# Design review: an antibody Fv against a Streptomyces acyl carrier protein

The target was a Streptomyces acyl carrier protein: MSARATQSLIDVYREITHLAADADVDLDAPLSDTLHWDSVSQIELIVNAEELYGVRLGEADIRDCRTLGDFIASVERRADAG

The starting Fv, numbered sequentially along each chain: VH: QVQLVQSGAEVKKPGSSVKVSCKASGGSFRYDILSWVRQAPGQGLEWMGWIIQYYGATNYAQKFQGRVIITADESSNTAYMELNSLKSEDTAVYYCAKLVGFPRPGVRTDGPGDRDIWGQGTMVTVSS VL: DIVLTQTPLSLPVSLGDQASISCRSSQSLLRALGKTYFHWYLQKPGQSPKLLIYKVSNRYSGVPDRFSGSGSGTDFTLKISRVEAEDLGVYFCSQSYSFSTVTFGAGTKLELK

Structure prediction before any mutation:
Amino acid sequence: MSARATQSLIDVYREITHLAADADVDLDAPLSDTLHWDSVSQIELIVNAEELYGVRLGEADIRDCRTLGDFIASVERRADAG
Amino acid sequence: QVQLVQSGAEVKKPGSSVKVSCKASGGSFRYDILSWVRQAPGQGLEWMGWIIQYYGATNYAQKFQGRVIITADESSNTAYMELNSLKSEDTAVYYCAKLVGFPRPGVRTDGPGDRDIWGQGTMVTVSS
Amino acid sequence: DIVLTQTPLSLPVSLGDQASISCRSSQSLLRALGKTYFHWYLQKPGQSPKLLIYKVSNRYSGVPDRFSGSGSGTDFTLKISRVEAEDLGVYFCSQSYSFSTVTFGAGTKLELK
């Protein structure tokens, strides 16, 4: 379940950031360096993650995420705790 | 049932501003995407922007960027839309609405979410 | 900007007729995950718009089965199998392909001949 949800989230990330559908995604790259990353893109990613994992994310779940990998790990922890 | 109740009709002069309120009753819109949509007399629907109160996030249609401010007050369960530098072309009915067509926070369904909910509309007339 | 073009803009009918309304998008509305956020609304005089069909083909609660939606990509259709008096009004298509924007078609007025 989480592996399929994680793959779906990466697909959403590619679309939001205008990457090719099969592009390699570096989970460790800083989100601040992503060319099409803005506040609306961030909200879009968050809302899609909440829908995919069936969770609600608070500020504490997001505050220290610097990479997509950090974000995925935080979402997975919330989903496992839930 | 959540209902969206809007403030009353307003008549404004060109160059002024209007602030329309939208109060949720029977529930909260804190976690919802709440949109503002307008309709000029005899015309179609025009989306203006949305707010997600939980994230403190707003987004505006490009046409209204710089003139519209959407806010919310959690304690009163009320959202507001302010449109500045009014022109006669801004004469319209202004709706607040929970629109379908967005992913919904914390819901794993392809359904329309809780409901499609529109306020009753607020007529704003801009005339000299 | 995604533009939705409705045809026809006016559709005169007799009660009991079939009716068909088209909506074409300037670009594909197919999202990642195979989703299409395309909807139909009906607005009767003096009322707010009301949702009829969501996500292409799903009837909203309380909508009679004489209404059906279909389509994919750029081309979408609303059909009414037998028009009744309460079906008269203006029909709008709507999309939210990009999370950040919503657009509506110009509307189709369904009216008696």

All structures, and all effects on binding, were computed rather than measured.

## The light-chain loops and the central helix

Trial 1 combined heavy-chain V107I with light-chain L30N/A32P. V107 had grazed target E51 and L30 target E15, while A32 lay against E15 and hydrogen-bonded to it through the backbone. The replacements lowered predicted affinity. I107 and N30 made no lasting contact, and P32 only brushed E15, plausibly because proline has no backbone NH to donate.

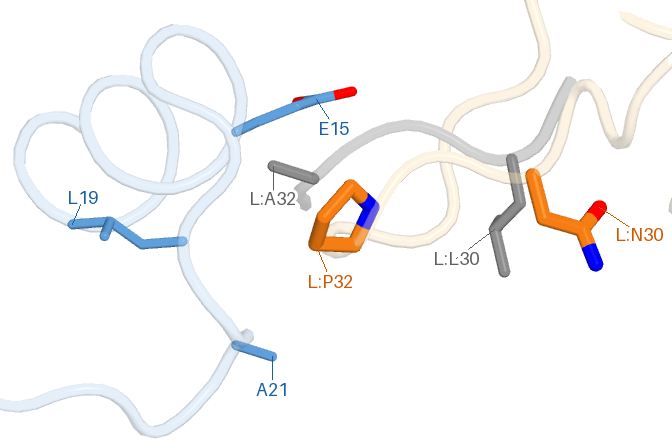
Light-chain L30N/A32P near target E15, with old side chains gray, new ones orange and target residues blue. Only one of the repeated predictions is pictured each time, with dashes for its possible hydrogen bonds; the text follows the consensus of the predictions, so the two can differ.

Trial 2 paired heavy-chain Y55N/V107R with light-chain F99K. Y55 had rested on target I43 and I46 and hydrogen-bonded to E50, and F99 had covered target I43, E44 and V47. Swapping these in left a weaker predicted binder. No reliable pose emerged, though polar side chains probably suited this hydrophobic helix face poorly.

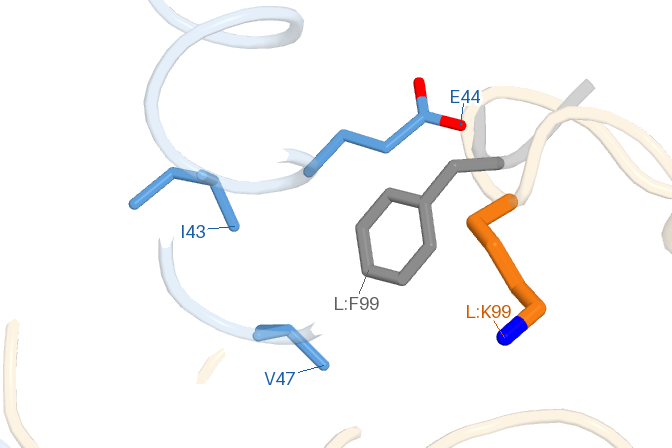
Light-chain F99K, overlaid on the parent's pose, with target I43, E44 and V47.

Trial 3 made heavy-chain A57M and light-chain Y37L/F99H, again changing F99. A57 had touched target I43, and Y37 had skimmed target E51. The binder ended up binding worse in the prediction. Its pose was uncertain, so losing the nonpolar F99 ring was only a possible cause.

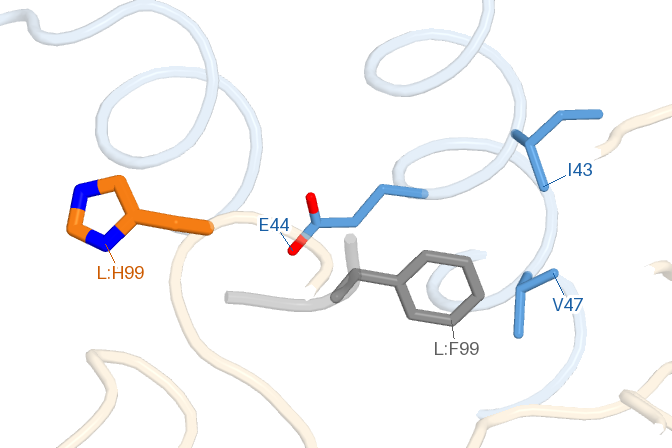
Light-chain F99H, overlaid on the parent's pose, with target I43, E44 and V47.

Trial 4 joined light-chain F99G to heavy-chain G106R/V107N, at positions that had lightly touched target E51. The variant was expected to bind more weakly than its parent. R106 hydrogen-bonded to the target E50 backbone and N107 brushed target R56, but G99 scarcely reached the helix. Uncovering target I43 and V47 likely outweighed the gains.

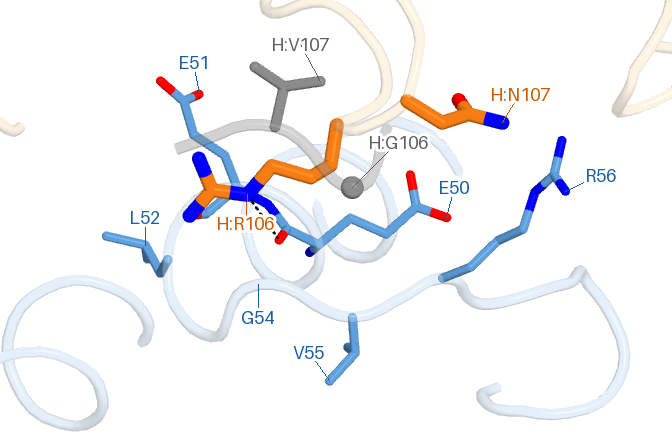
Heavy-chain G106R/V107N near target E50, E51 and R56.

Trial 5 introduced heavy-chain P103I and light-chain Y97L/S100Y. P103 had sat on target V47 and N48, Y97 had hydrogen-bonded to target E15, and S100 had grazed target V40. The set made modelled binding weaker. Y100 settled on V40, but I103 kept only V47, L97 lost E15, and heavy-chain A57 left target I43. These small losses may have added up.

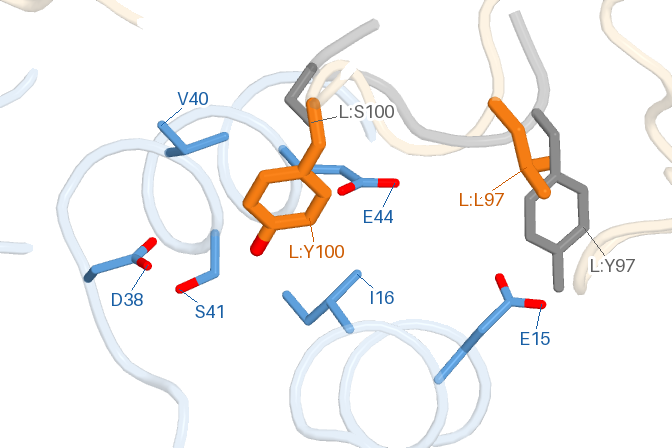
Light-chain Y97L/S100Y near target E15, D38 and V40.

## The heavy-chain loops, from target I43 to E59

Trial 6 made heavy-chain I52D/V107L/R108K. The old residues had, respectively, brushed target I43, brushed E51 and leaned on G54. Computed affinity fell. L107 reached target R56, K108 lost steady contact, and D52 stayed marginally beside I43, where a carboxylate may have been costly to shield from water.

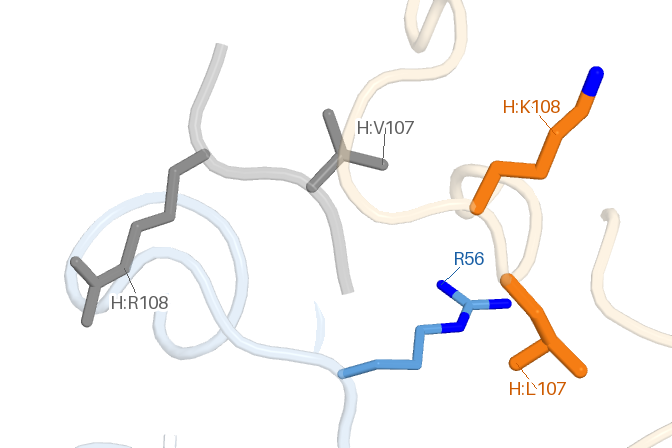
Heavy-chain V107L/R108K near target R56.

Trial 7 tested heavy-chain R104K/R108Y, exchanging one arginine that skimmed target V47 and E51 and another that lay on G54. The swap left a predicted binder about as good as the parent, which was retained. K104 had no steady partner, while Y108 preserved the G54 contact, suggesting that neither arginine was essential.

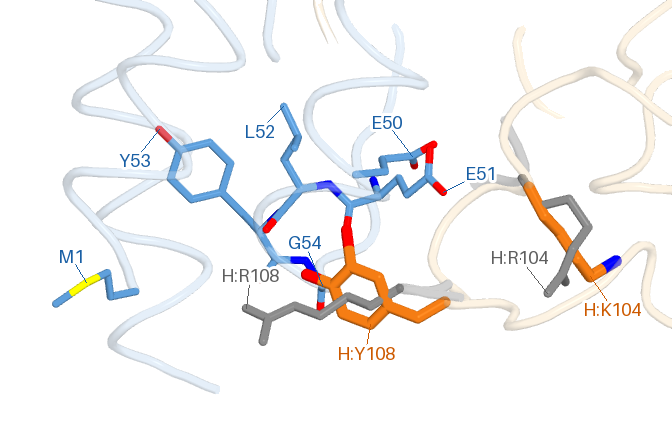
Heavy-chain R104K/R108Y near target E51 and G54.

Trial 8 combined heavy-chain Y55L with light-chain Y37F. The first tyrosine had engaged target I43, I46 and E50, and the second had hardly reached E51. The binder ended up with about the same predicted binding, and the parent stayed. L55 lay on target S39 and I43, and F37 made no stable contact. Hydrophobic cover of I43 apparently sufficed here without the E50 hydrogen bond.

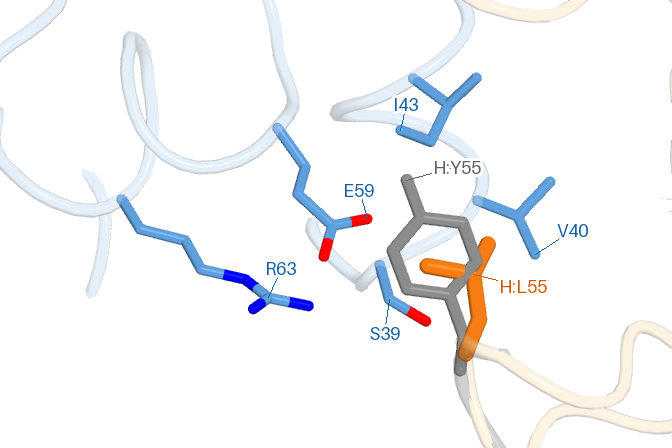
Heavy-chain Y55L near target S39 and I43.

Trial 9 coupled light-chain Y37F to heavy-chain Y55S/P103R, replacing residues that had covered target I43, I46, V47 and N48. Weaker binding than the parent's was expected. R103 formed a salt bridge with target E50, but S55 merely grazed target E59, and the Fv shifted, losing contacts at R56 and G58. Serine was probably too small and polar for this surface.

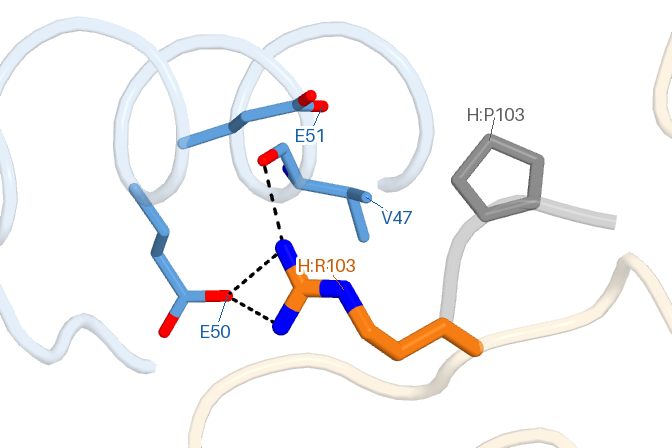
Heavy-chain P103R near target V47, E50 and E51.

Trial 10 made heavy-chain R104I/R108Y and light-chain K35R. The arginines had bordered target V47, E51 and G54, and K35 had formed a salt bridge with E51. The replacements made predicted binding weaker. R35 kept the bridge, I104 brushed V47, Y108 moved onto E51, and heavy-chain Y54 left target G58. The contacts gave no clear explanation.

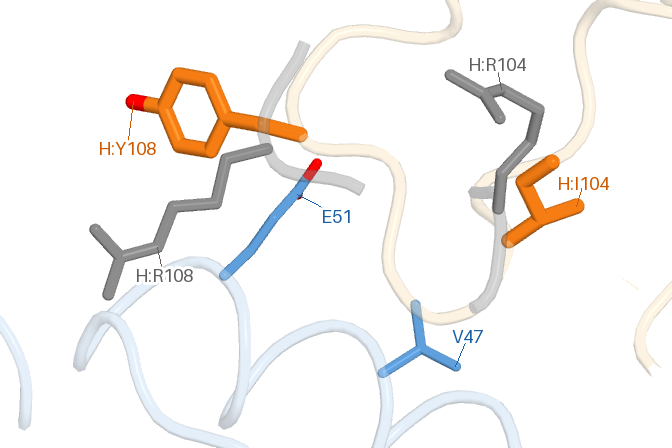
Heavy-chain R104I/R108Y near target V47 and E51.

Trial 11 tested heavy-chain I52A/Y55L, where I52 had brushed target I43 and Y55 had covered it. This lowered predicted affinity. L55 still met I43, but the Fv repositioned, and contacts at target G58 and E15 were lost. Since Y55L had been tolerated in trial 8, shrinking I52 was the likelier cause, perhaps by removing support for the loop.

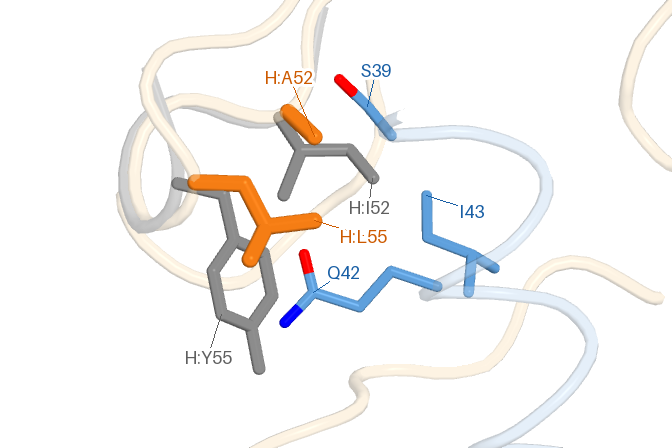
Heavy-chain I52A/Y55L near target S39, Q42 and I43.

## Along the helix, from target D38 to E51

Trial 12 paired heavy-chain V107S with light-chain S100R, at positions that had only skimmed target E51 and V40, respectively. Swapping them in gave a stronger predicted binder, which became the parent. R100 formed a salt bridge with target D38, lay along V40 and hydrogen-bonded to S41. S107 stayed peripheral, while heavy-chain R104 gained a backbone hydrogen bond to E51. Arginine's reach and charge likely suited the acidic approach to the helix, although neither replacement was tested alone.

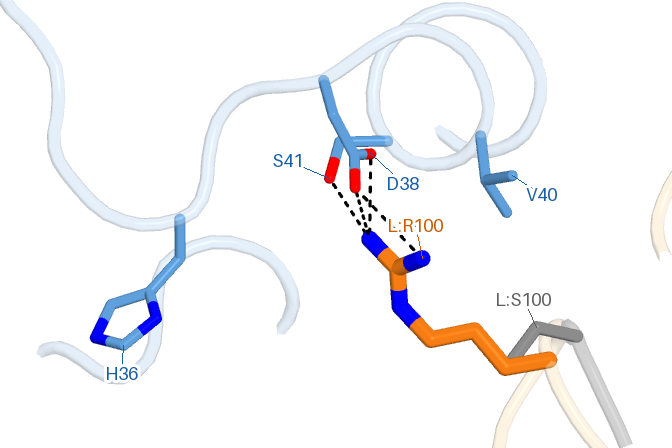
Light-chain S100R near target D38, V40 and S41.

Trial 13 made heavy-chain Y55F/T109N. In this parent, Y55 had hydrogen-bonded to target E50 and the L57 backbone, whereas T109 had no steady contact. The binder ended up binding worse by computation. F55 still covered target I43 and I46 but lost those bonds, N109 stayed free, and packing elsewhere thinned. Removing the hydroxyl without compensation was a plausible cause.

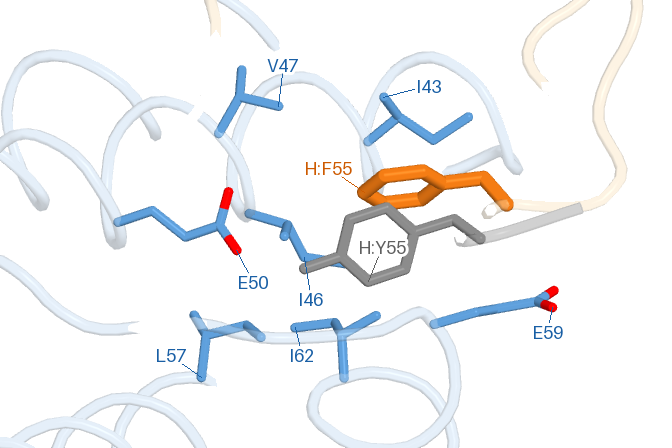
Heavy-chain Y55F near target I43, I46, E50 and L57.

Trial 14 introduced heavy-chain I52L/P105V/S107V. P105 had rested on target V47 and E50, and the other two had made only glancing contacts. The variant was expected to bind less tightly than the parent. L52 gained a hold on target I43, but V105 hardly reached V47, V107 grazed target R56, and the pose moved. Proline's rigidity may have helped hold the loop against the helix.

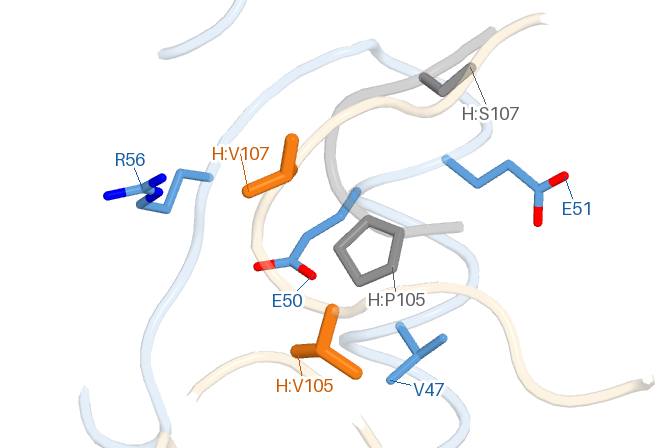
Heavy-chain P105V/S107V near target V47, E50 and R56.

Trial 15 combined heavy-chain I33F/Y55F with light-chain F99L. I33 had lacked a steady contact, Y55 had spanned target I43, I46, E50 and L57, and F99 had covered target I43, E44 and V47. Together they made predicted binding stronger, and this variant became the parent.

F33, F55 and L99 converged on target I43. F55 also reached target I46, G58 and E59, and L99 added a backbone hydrogen bond to E44. Heavy-chain Y54 now bonded to the target L57 backbone, and the heavy-chain G106 backbone to target E50. The former partners of Y55 were thus satisfied again, which, with the closer enclosure of I43, might explain the contrast with trial 13.

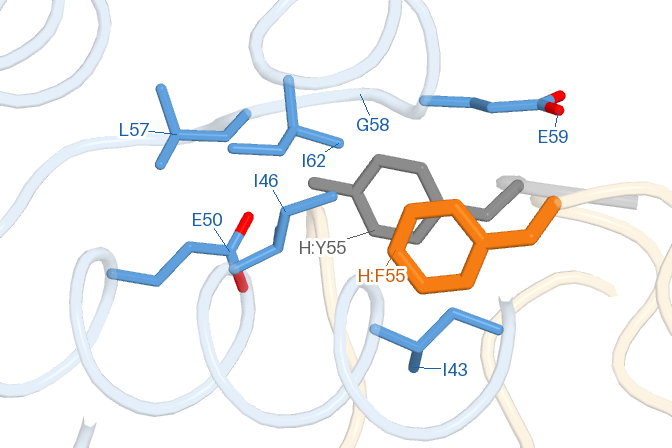
Heavy-chain Y55F near target I43, I46, G58 and E59.

## The E15 helix and the neighbouring face

Trial 16 made heavy-chain D110Y and light-chain Y97F/S98M. D110 had no stable contact, Y97 had hydrogen-bonded to target E15, and S98 had brushed target E44. Predicted affinity was about unchanged, and the parent was kept. Y110 stayed free, F97 lost the bond, and M98 lay against target E15 and I16, possibly offsetting that loss.

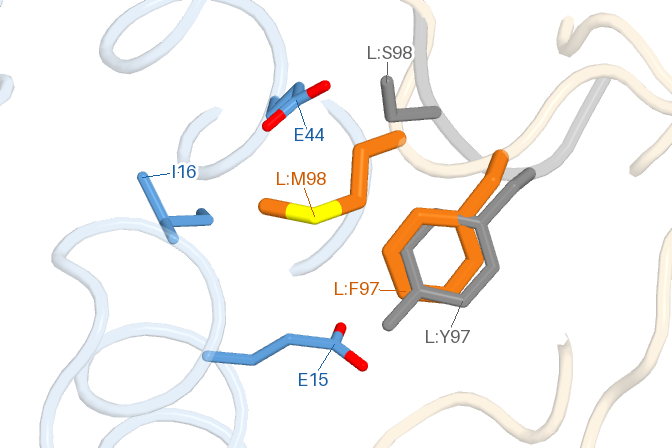
Light-chain Y97F/S98M near target E15, I16 and E44.

Trial 17 paired heavy-chain P105R with light-chain R100L. P105 had sat on target V47, and R100 had engaged target D38, V40 and S41. The swap left a far weaker predicted binder. L100 retained only V40, and light-chain L99 left target I43. R105 formed a salt bridge with target E50 but came close to the positive target R56. Lost polar contacts and charge repulsion probably both contributed.

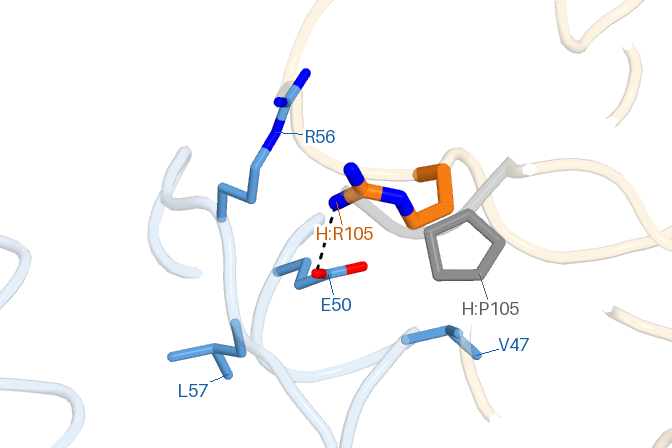
Heavy-chain P105R near target V47, E50 and R56.

Trial 18 joined heavy-chain F55I to light-chain A32G/L33Q. F55 had covered target I43, I46, G58 and E59, A32 had met target D11 and E15, and L33 had nestled among target S8, V12 and L52. The binder ended up binding far worse in the prediction. I55 lay only on target S39 and I43, G32 kept just its backbone bond, and Q33 made only faint contacts. The pose shifted, and light-chain Y97 lost E15. Reducing hydrophobic contact on both sides at once likely unseated the Fv.

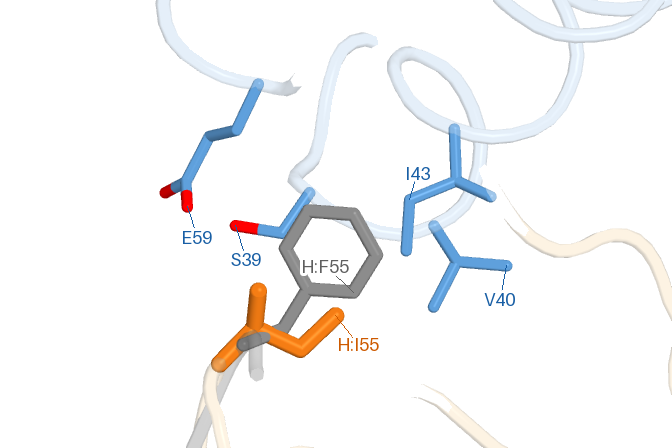
Heavy-chain F55I near target S39, I43 and E59.

## The whole interface

The best design came from trial 15, carrying heavy-chain I33F/Y55F/V107S and light-chain F99L/S100R. It had a confidently modelled interface and was predicted to bind far better than the starting Fv.

Its sequence: VH: QVQLVQSGAEVKKPGSSVKVSCKASGGSFRYDFLSWVRQAPGQGLEWMGWIIQYFGATNYAQKFQGRVIITADESSNTAYMELNSLKSEDTAVYYCAKLVGFPRPGSRTDGPGDRDIWGQGTMVTVSS VL: DIVLTQTPLSLPVSLGDQASISCRSSQSLLRALGKTYFHWYLQKPGQSPKLLIYKVSNRYSGVPDRFSGSGSGTDFTLKISRVEAEDLGVYFCSQSYSLRTVTFGAGTKLELK

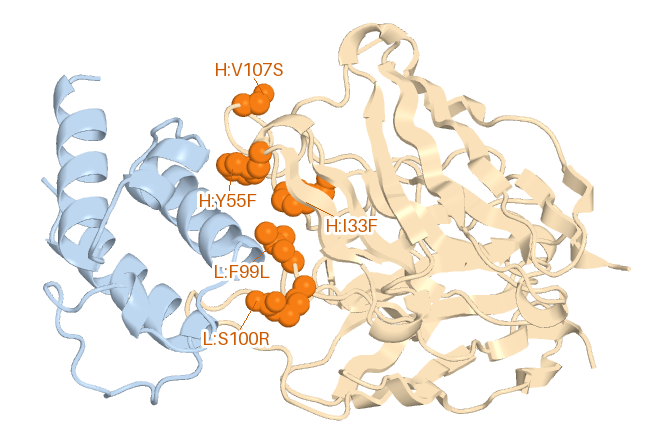
The final complex, with the target pale blue, the binder pale orange and side chains that differ from the start as orange spheres.

The predictions favored hydrophobic enclosure of target I43, using aromatic rings at heavy-chain 33 and 55 and a sizeable nonpolar residue at light-chain 99. Heavy-chain P103 and P105 covered target V47, while heavy-chain Y54 and G106 supplied hydrogen bonds to target L57 and E50.

Around that core, they favored positive side chains facing acids: light-chain R100 at target D38, light-chain R31 at target E15 and E44, and light-chain K35 at target E51. Light-chain 32 appeared to need a small residue with a free backbone NH, and light-chain 33 a hydrophobic one for target V12 and L52.

Because replacements always came in groups, the cautions remained inferences. The predictions disfavored small or strongly polar residues at heavy-chain 55 and light-chain 99, replacing heavy-chain I52 or either of those prolines, and adding positive charge beside target R56. New salt bridges did not rescue designs that gave up hydrophobic cover of the helix.